A helical minibinder against an anti-sigma factor antagonist

The starting design is a 74-residue helical minibinder that lays its first two helices against a patch of helix and loop on the anti-sigma factor antagonist of Amycolatopsis suaedae. All structures and binding outcomes described here come from computation, and none from experiment.

Target sequence: MPMSHLACYSRADEEATVLVVSGDVDTVTAPALAGQIRARLTTPASTVVVDLDRVAFLGVSGLRVLISAYRQARRDGVDLRIAATSGRIRHYLTVAGLSPALR

Starting binder sequence: ESIFLKLLKLGEKVYSPIFELFLDFLFMKSAGDSFEQFRKKLGISKEELKKLKKKFKKIFKEFNKEFNIEKIFN

Modelled complex:
């Protein structure tokens, strides 16, 4: 049975906090991603970037986390952006209604 | 509002693991993936995929009338 893996770290980038995500975002790992994003939404930075360039798989549970985070960021006045260069992941984000957050 | 976003919202209300896997499949199909690529991502056998396809066909029949997902599913 394959083991889901998620790793996150963050770094400062000028006026933004960048959360770098790697591995799989699925039912097992999505709650951890949600917690990581929520923690960054409460920082003093006006922009939070969720960087998905190292993500191998982004499932529906991950998309739900990102949708929820985007909505919360808008309510809180935080500029949430999503960095993804993979055409596959960008397609998923677009069809899930997250085009406005794409960098 | 896209069909995918409507289905994502419906899945929150249905709260069903098999429906969530069905949505994973639809998203992968929309990106051009095959059932074999889906099988490999889940880490399941071809036999297990065959059983899963039968469940997906039932879900498809239930929701295609309301959401017109035939092009995506097929």
């Amino acid at each position: 049975m394959p083991m889901s893996h998620l790793a996150c770290y963050s770094r400062a980038d000028e006026e933004a906090t960048v959360l770098v995500v790697s591995g799989d975002v699925d039912t097992v790992t999505a709650p951890a991603l949600a917690g990581q994003i929520r923690a960054r939404l409460t920082t003093p930075a006006s922009t939070v970037v969720v960087d998905l360039d190292r993500v191998a798989f982004l499932g529906v549970s991950g998309l739900r986390v990102l949708i929820s985070a985007y909505r919360q960021a808008r309510r809180d006045g935080v500029d949430l952006r999503i960095a993804a260069t993979s055409g596959r992941i960008r397609h998923y984000l677009t069809v899930a209604g997250l085009s406005p957050a794409l960098r | 509002e896209s069909i995918f976003l409507k289905l994502l919202k419906l899945g929150e209300k249905v709260y069903s693991p098999i429906f969530e896997l069905f949505l994973d499949f639809l998203f992968m199909k929309s990106a051009g993936d095959s059932f074999e690529q889906f099988r490999k991502k889940l880490g399941i056998s071809k036999e297990e995929l065959k059983k899963l396809k039968k469940k997906f066909k039932k879900i498809f029949k239930e929701f295609n009338k309301e959401f017109n997902i035939e092009k995506i599913f097929n």

From the binder's first helix, Phe4, Leu5 and Leu8 cover the target's Val95, Ala96 and Val60. From the second, Leu23 and Phe27 also meet Val60, and Phe27 reaches on to Leu63, Tyr92 and Val95. Around this nonpolar middle, the binder's Glu12 and Glu20 pair with the target's Arg64, its Asp33 pairs with Arg88, and its Met28 and Lys41 lie against Phe57.

The first trial, L8A, shortens a binder leucine that touches the target's Val60 and Ala96 and makes a backbone hydrogen bond to Arg64. Predicted binding moves sharply downward, and the mutation is dropped. No reliable placement on the target emerges. Alanine keeps the backbone group that makes the hydrogen bond, so the missing nonpolar bulk is the likelier cause.

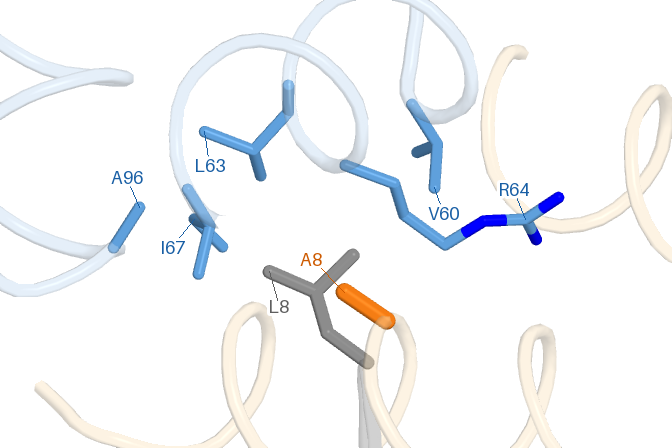
L8A beside the target's Val60, Arg64 and Ala96, with the old side chain gray, the new one orange and target residues blue. Here and below, any dashes link polar atoms that lie close in one sampled model; the text follows the consensus of the predictions, so the two can differ.

The second trial combines L7K, L8V and L23Q. The binder's Leu7 has no lasting contact with the target, while Leu8 and Leu23 both touch the target's Val60. Per the model, the set probably impairs recognition severely, and it is discarded. The binding geometry becomes uncertain. A shorter side chain and a polar amide could each spoil the cover over Val60, but the three effects cannot be separated.

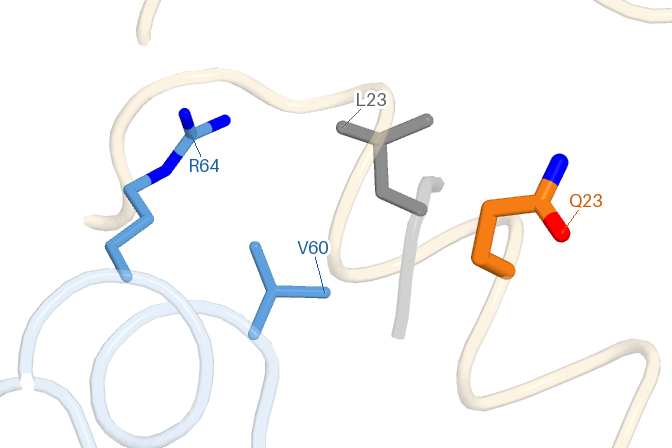
L23Q, overlaid on the earlier pose, with the target's Val60 and Arg64.

The third trial, E20S, replaces a binder glutamate that forms a salt bridge with the target's Arg64. Against the running best, still the starting design, predicted binding is far weaker. The complex has no dependable arrangement. Serine is short and uncharged, which suggests that Arg64 needs the reach and charge of this carboxylate even with the binder's Glu12 present.

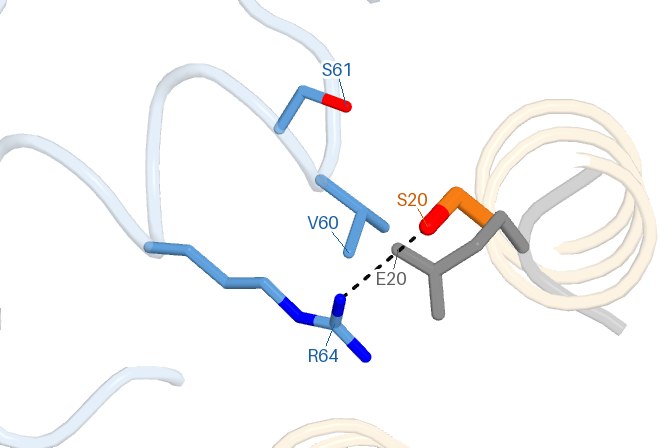
E20S with the target's Val60, Ser61 and Arg64.

The fourth trial, F4Y, adds a hydroxyl to the binder ring that rests against the target's Val95. The predicted direction is upward, and this variant becomes the running best. Tyr4 keeps the same contact and makes no evident new one. A hydroxyl may suit a ring partly exposed to water, but the contacts do not explain the gain.

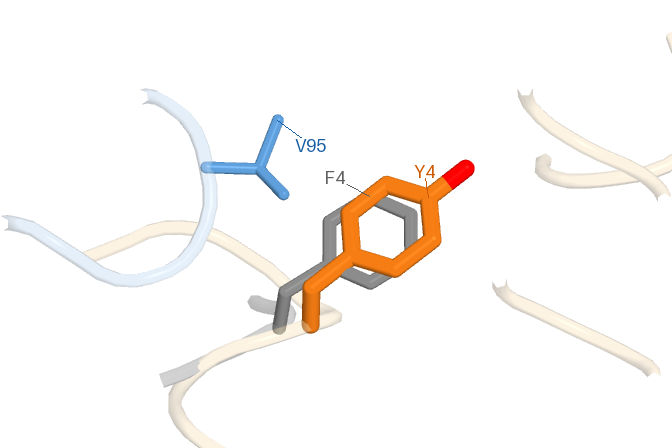
F4Y with the target's Val95.

The fifth trial brings together F27L, K41R and I69L. The binder's Phe27 touches the target's Val60, Leu63, Tyr92 and Val95, with a backbone hydrogen bond to Tyr92. In the running best, Lys41 lies against the target's Phe57 and pairs with its Asp24 and Asp26, while Ile69 makes no regular contact. The model suggests that the set enhances recognition, and all three mutations are carried forward.

Leu27 keeps to a smaller footprint on Leu63 and Tyr92, without the hydrogen bond. Arg41 retains the salt bridges and the Phe57 contact and also lies closely against the target's Asp24, while Leu69 stays clear. Leucine may fit more easily, or arginine's broad guanidinium group may serve the acidic loop better, but no single mutation can take the credit.

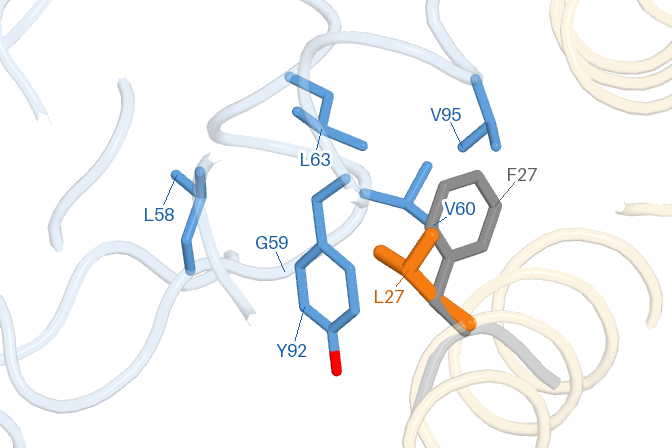
F27L among the target's Val60, Leu63, Tyr92 and Val95.

The sixth trial pairs L23W with F73K. The binder's Leu23 touches the target's Val60, and in the running best its Phe73 touches Val95. Predicted binding is much weaker by comparison, so neither mutation is kept. The model cannot place the binder with confidence. Tryptophan may crowd Val60, and lysine puts a charge where a nonpolar ring met Val95; either could be responsible.

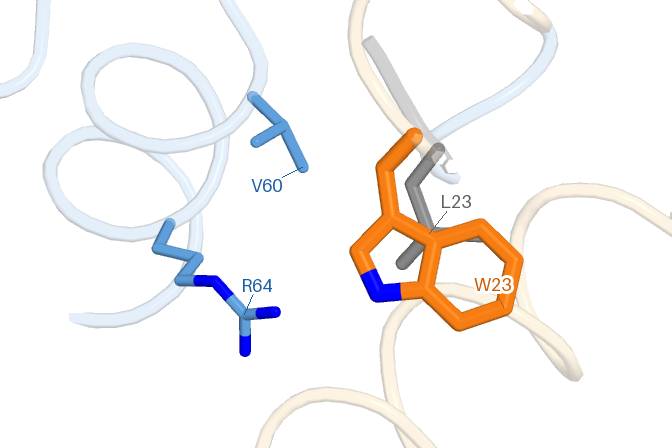
L23W with the target's Val60 and Arg64.

The seventh trial returns to E20S, now in the running best, where the binder's Glu20 still pairs with the target's Arg64. Computed binding goes down, and the glutamate stays. This time a pose survives, with Ser20 only grazing Val60 and Arg64. The binder's Leu8 gains contact with Arg64, but Glu12 loses its salt bridge and Met28 leaves the target's Phe57. Losses in both backgrounds suggest that Glu20 helps hold Arg64 where Glu12 can also reach it.

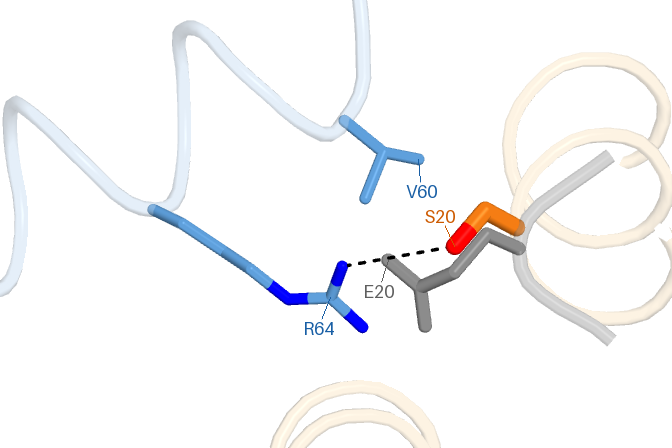
E20S with the target's Val60 and Arg64.

The eighth trial makes D24E and A31R. The binder's own Asp24 touches the target's Val60 and hydrogen-bonds to its backbone, while Ala31 sits against the target's Arg88 and Tyr92. Recognition is predicted to suffer badly, and the pair is set aside. No trustworthy pose results. A backbone hydrogen bond demands precise reach, which glutamate may overshoot, and Arg31 would bring bulk and positive charge up against Arg88. The trial does not distinguish these explanations.

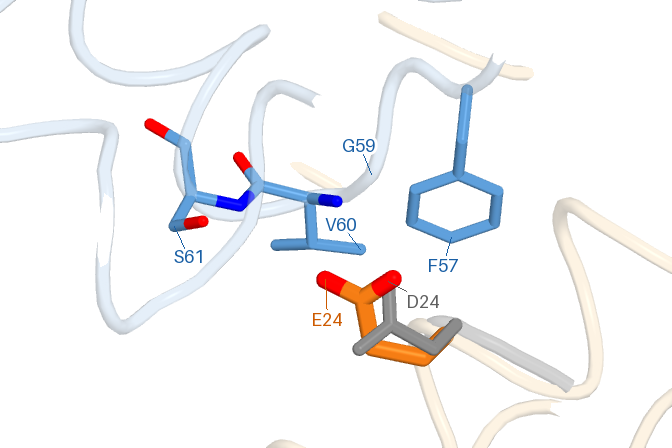
D24E, overlaid on the earlier pose, with the target's Phe57, Gly59, Val60 and Ser61.

The ninth trial, L23I, exchanges the binder leucine on the target's Val60 for its isomer. Next to the running best, the variant is predicted to bind far more weakly and is not retained. Ile23 still touches Val60, so the contacts alone do not account for the drop. Isoleucine branches closer to the backbone and is less comfortable in a helix. Since size and polarity hardly change, the position seems to depend on exact shape.

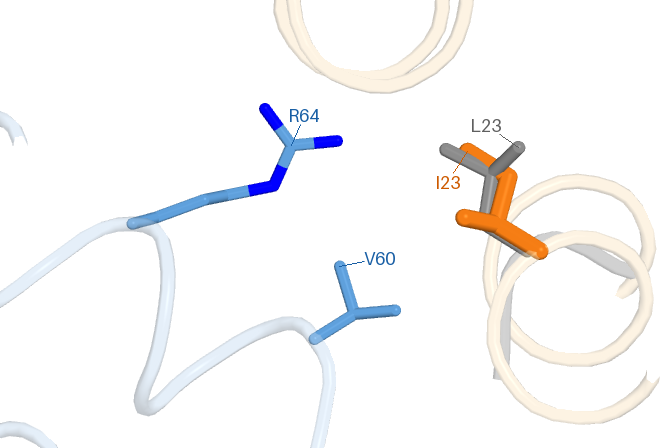
L23I with the target's Val60 and Arg64.

The tenth trial joins L5F, L8V and R41Y. The binder's Leu5 now only brushes the target's Ile67, Val95, Ala96 and Gly97. Leu8 touches Ala96 and bonds through its backbone to Arg64, and Arg41 engages the target's Asp24, Asp26 and Phe57. The trend in predicted binding is downward, and the running best stands.

Phe5 settles against Ile67, and Val8 keeps the hydrogen bond but trades Ala96 for Val60 and Arg64. Tyr41 holds Phe57 without the salt bridges. Elsewhere the binder's Ser30 gains a backbone hydrogen bond to the target's His91, while Met28 leaves Phe57 and Ala31 leaves Arg88. The new contacts apparently do not repay the lost ones, though the blame cannot be assigned.

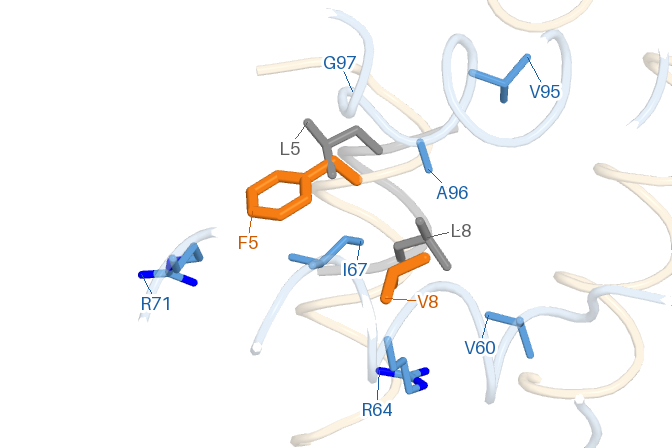
L8V and L5F with the target's Val60, Arg64, Ile67, Val95 and Ala96.

The eleventh trial combines L23A, at the binder's contact with the target's Val60, and A31T, at its contact with Arg88 and Tyr92. The model points to heavily impaired recognition, and both are dropped. The binder finds no convincing position. Alanine probably leaves Val60 poorly covered, and a branched threonine may fit badly where a methyl group sat.

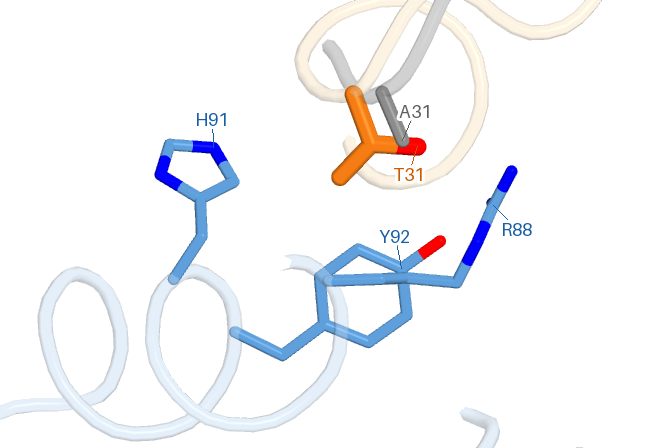
A31T, overlaid on the earlier pose, with the target's Arg88, His91 and Tyr92.

The twelfth trial again uses L23A beside the target's Val60, this time with A31M facing Arg88 and Tyr92. Predicted binding falls far below the running best, which is unchanged. Ala23 still reaches Val60, and Met31 touches Arg88 but not Tyr92, which the binder's Tyr4 now meets. The binder also loses the Glu12 salt bridge to Arg64, the Ser30 hydrogen bond to His91 and the close fit of its Asp24 against Val60. Such scattered changes suggest that shrinking one side chain while enlarging another shifts the whole helix.

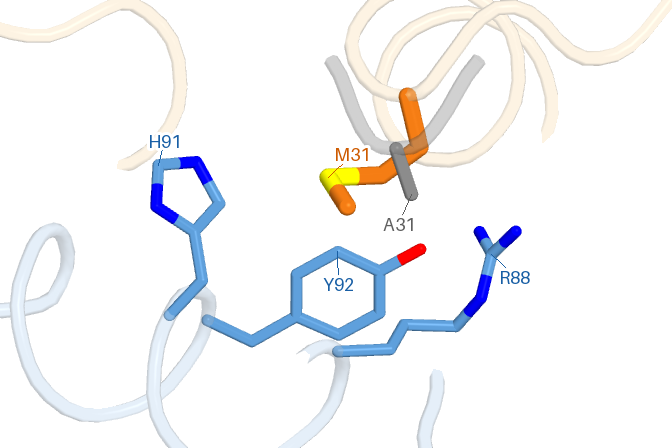
A31M with the target's Arg88, His91 and Tyr92.

The thirteenth trial makes L27Q and F73I. The binder's Leu27 contacts the target's Leu63 and Tyr92, and Phe73 contacts Val95. Computed binding drops steeply, and the pair is discarded. The pose is left unresolved. Burying an amide without hydrogen-bond partners is costly, which may explain the loss at a site that accepts phenylalanine and leucine, but removing the ring at position 73 could also contribute.

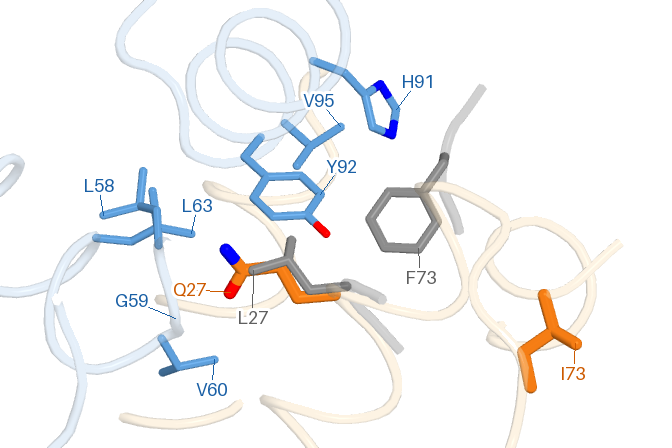
L27Q and F73I, overlaid on the earlier pose, with the target's Leu63, Tyr92 and Val95.

The fourteenth trial pairs E12D with R41S. The binder's Glu12 forms a salt bridge with the target's Arg64, and Arg41 meets the target's Asp24, Asp26 and Phe57. According to the model, recognition is probably impaired, so neither is adopted. Asp12 preserves its salt bridge, whereas Ser41 loses steady contact with the target and the binder's Met28 leaves Phe57. Position 41 is thus the likelier source of the loss, although it is not tested alone.

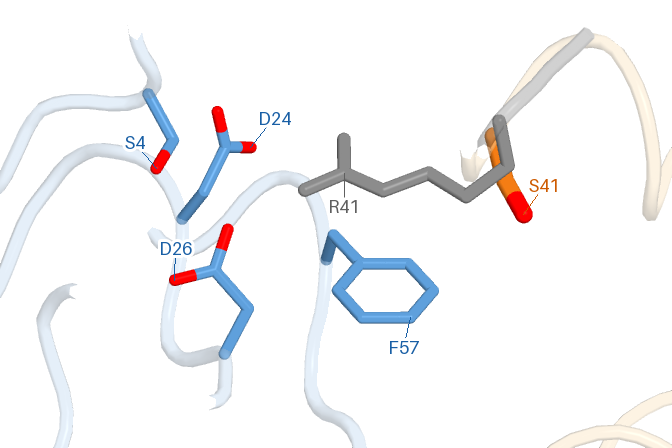
R41S with the target's Asp24, Asp26 and Phe57.

The fifteenth trial combines D33L and R41Q, replacing the binder residues that pair with the target's Arg88 and with its Asp24 and Asp26, respectively. The variant is expected to bind more weakly than the running best and is set aside. Leu33 still touches Arg88 and Gln41 still touches the target's Phe57, but the salt bridges are gone, as is Met28's contact with Phe57. Simple contact seems a poor substitute for complementary charge at one or both sites.

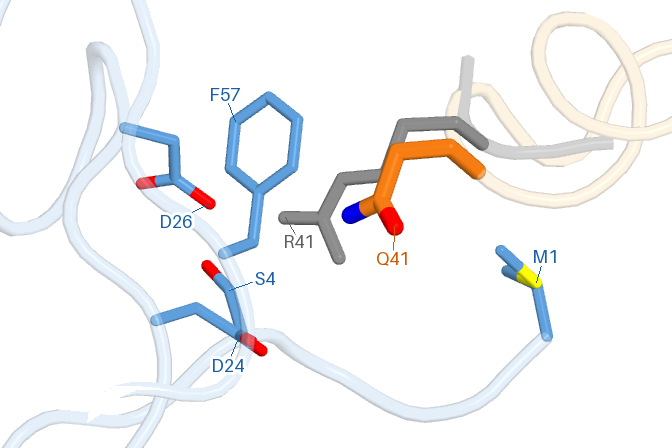
R41Q with the target's Asp24, Asp26 and Phe57.

The sixteenth trial makes L5E and L42M. The binder's Leu5 lies loosely near the target's Ile67, Val95, Ala96 and Gly97, and Leu42 has no consistent contact. Predicted binding moves upward, and this variant becomes the running best. Glu5 rests against Ala96 and Gly97, and Met42 reaches the target's Phe57, although Arg41 gives up its salt bridge to Asp26. Glutamate may lay its carbon stem on the target while keeping its charge in water, and flexible methionine suits an aromatic face. Either or both may supply the gain.

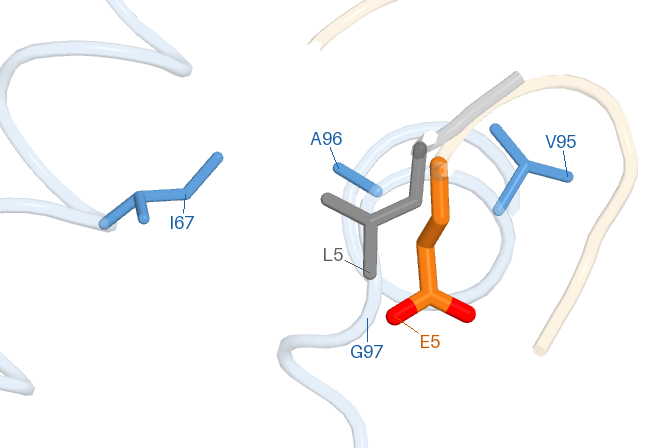
L5E with the target's Ile67, Val95, Ala96 and Gly97.

This design is the best overall, carrying F4Y, L5E, F27L, K41R, L42M and I69L. Its interface is modelled with confidence, and its predicted binding is far better than that of the starting design.

Final binder sequence: ESIYEKLLKLGEKVYSPIFELFLDFLLMKSAGDSFEQFRKRMGISKEELKKLKKKFKKIFKEFNKEFNLEKIFN

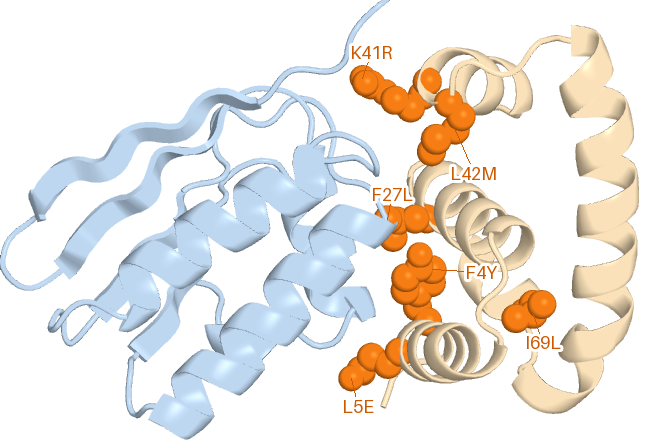
The final complex, with the target pale blue, the binder pale orange and side chains that differ from the start as orange spheres.

For this target, the predictions favor a closely fitted nonpolar center: leucine at binder position 8 against Ala96, at 23 against Val60 and at 27 against Leu63 and Tyr92, with tyrosine at 4 over Val95. Around it they favor complementary charges, with Glu20 and an acid at 12 for the target's Arg64, Asp33 for its Arg88, and a long basic side chain at 41 for its Asp24. The best design also keeps the binder's Ser2, Asp24 and Ser30 as hydrogen-bond partners, a small alanine at 31, glutamate at 5 and methionine at 42 beside the target's Phe57.

The clearest changes to avoid are shrinking Leu8, altering even the branching of Leu23 and replacing Glu20 with serine. On the weaker evidence of combined mutations, the predictions also disfavor lengthening the binder's Asp24, making position 27 polar, enlarging Ala31, replacing Phe73 and removing the charge at 33 or 41.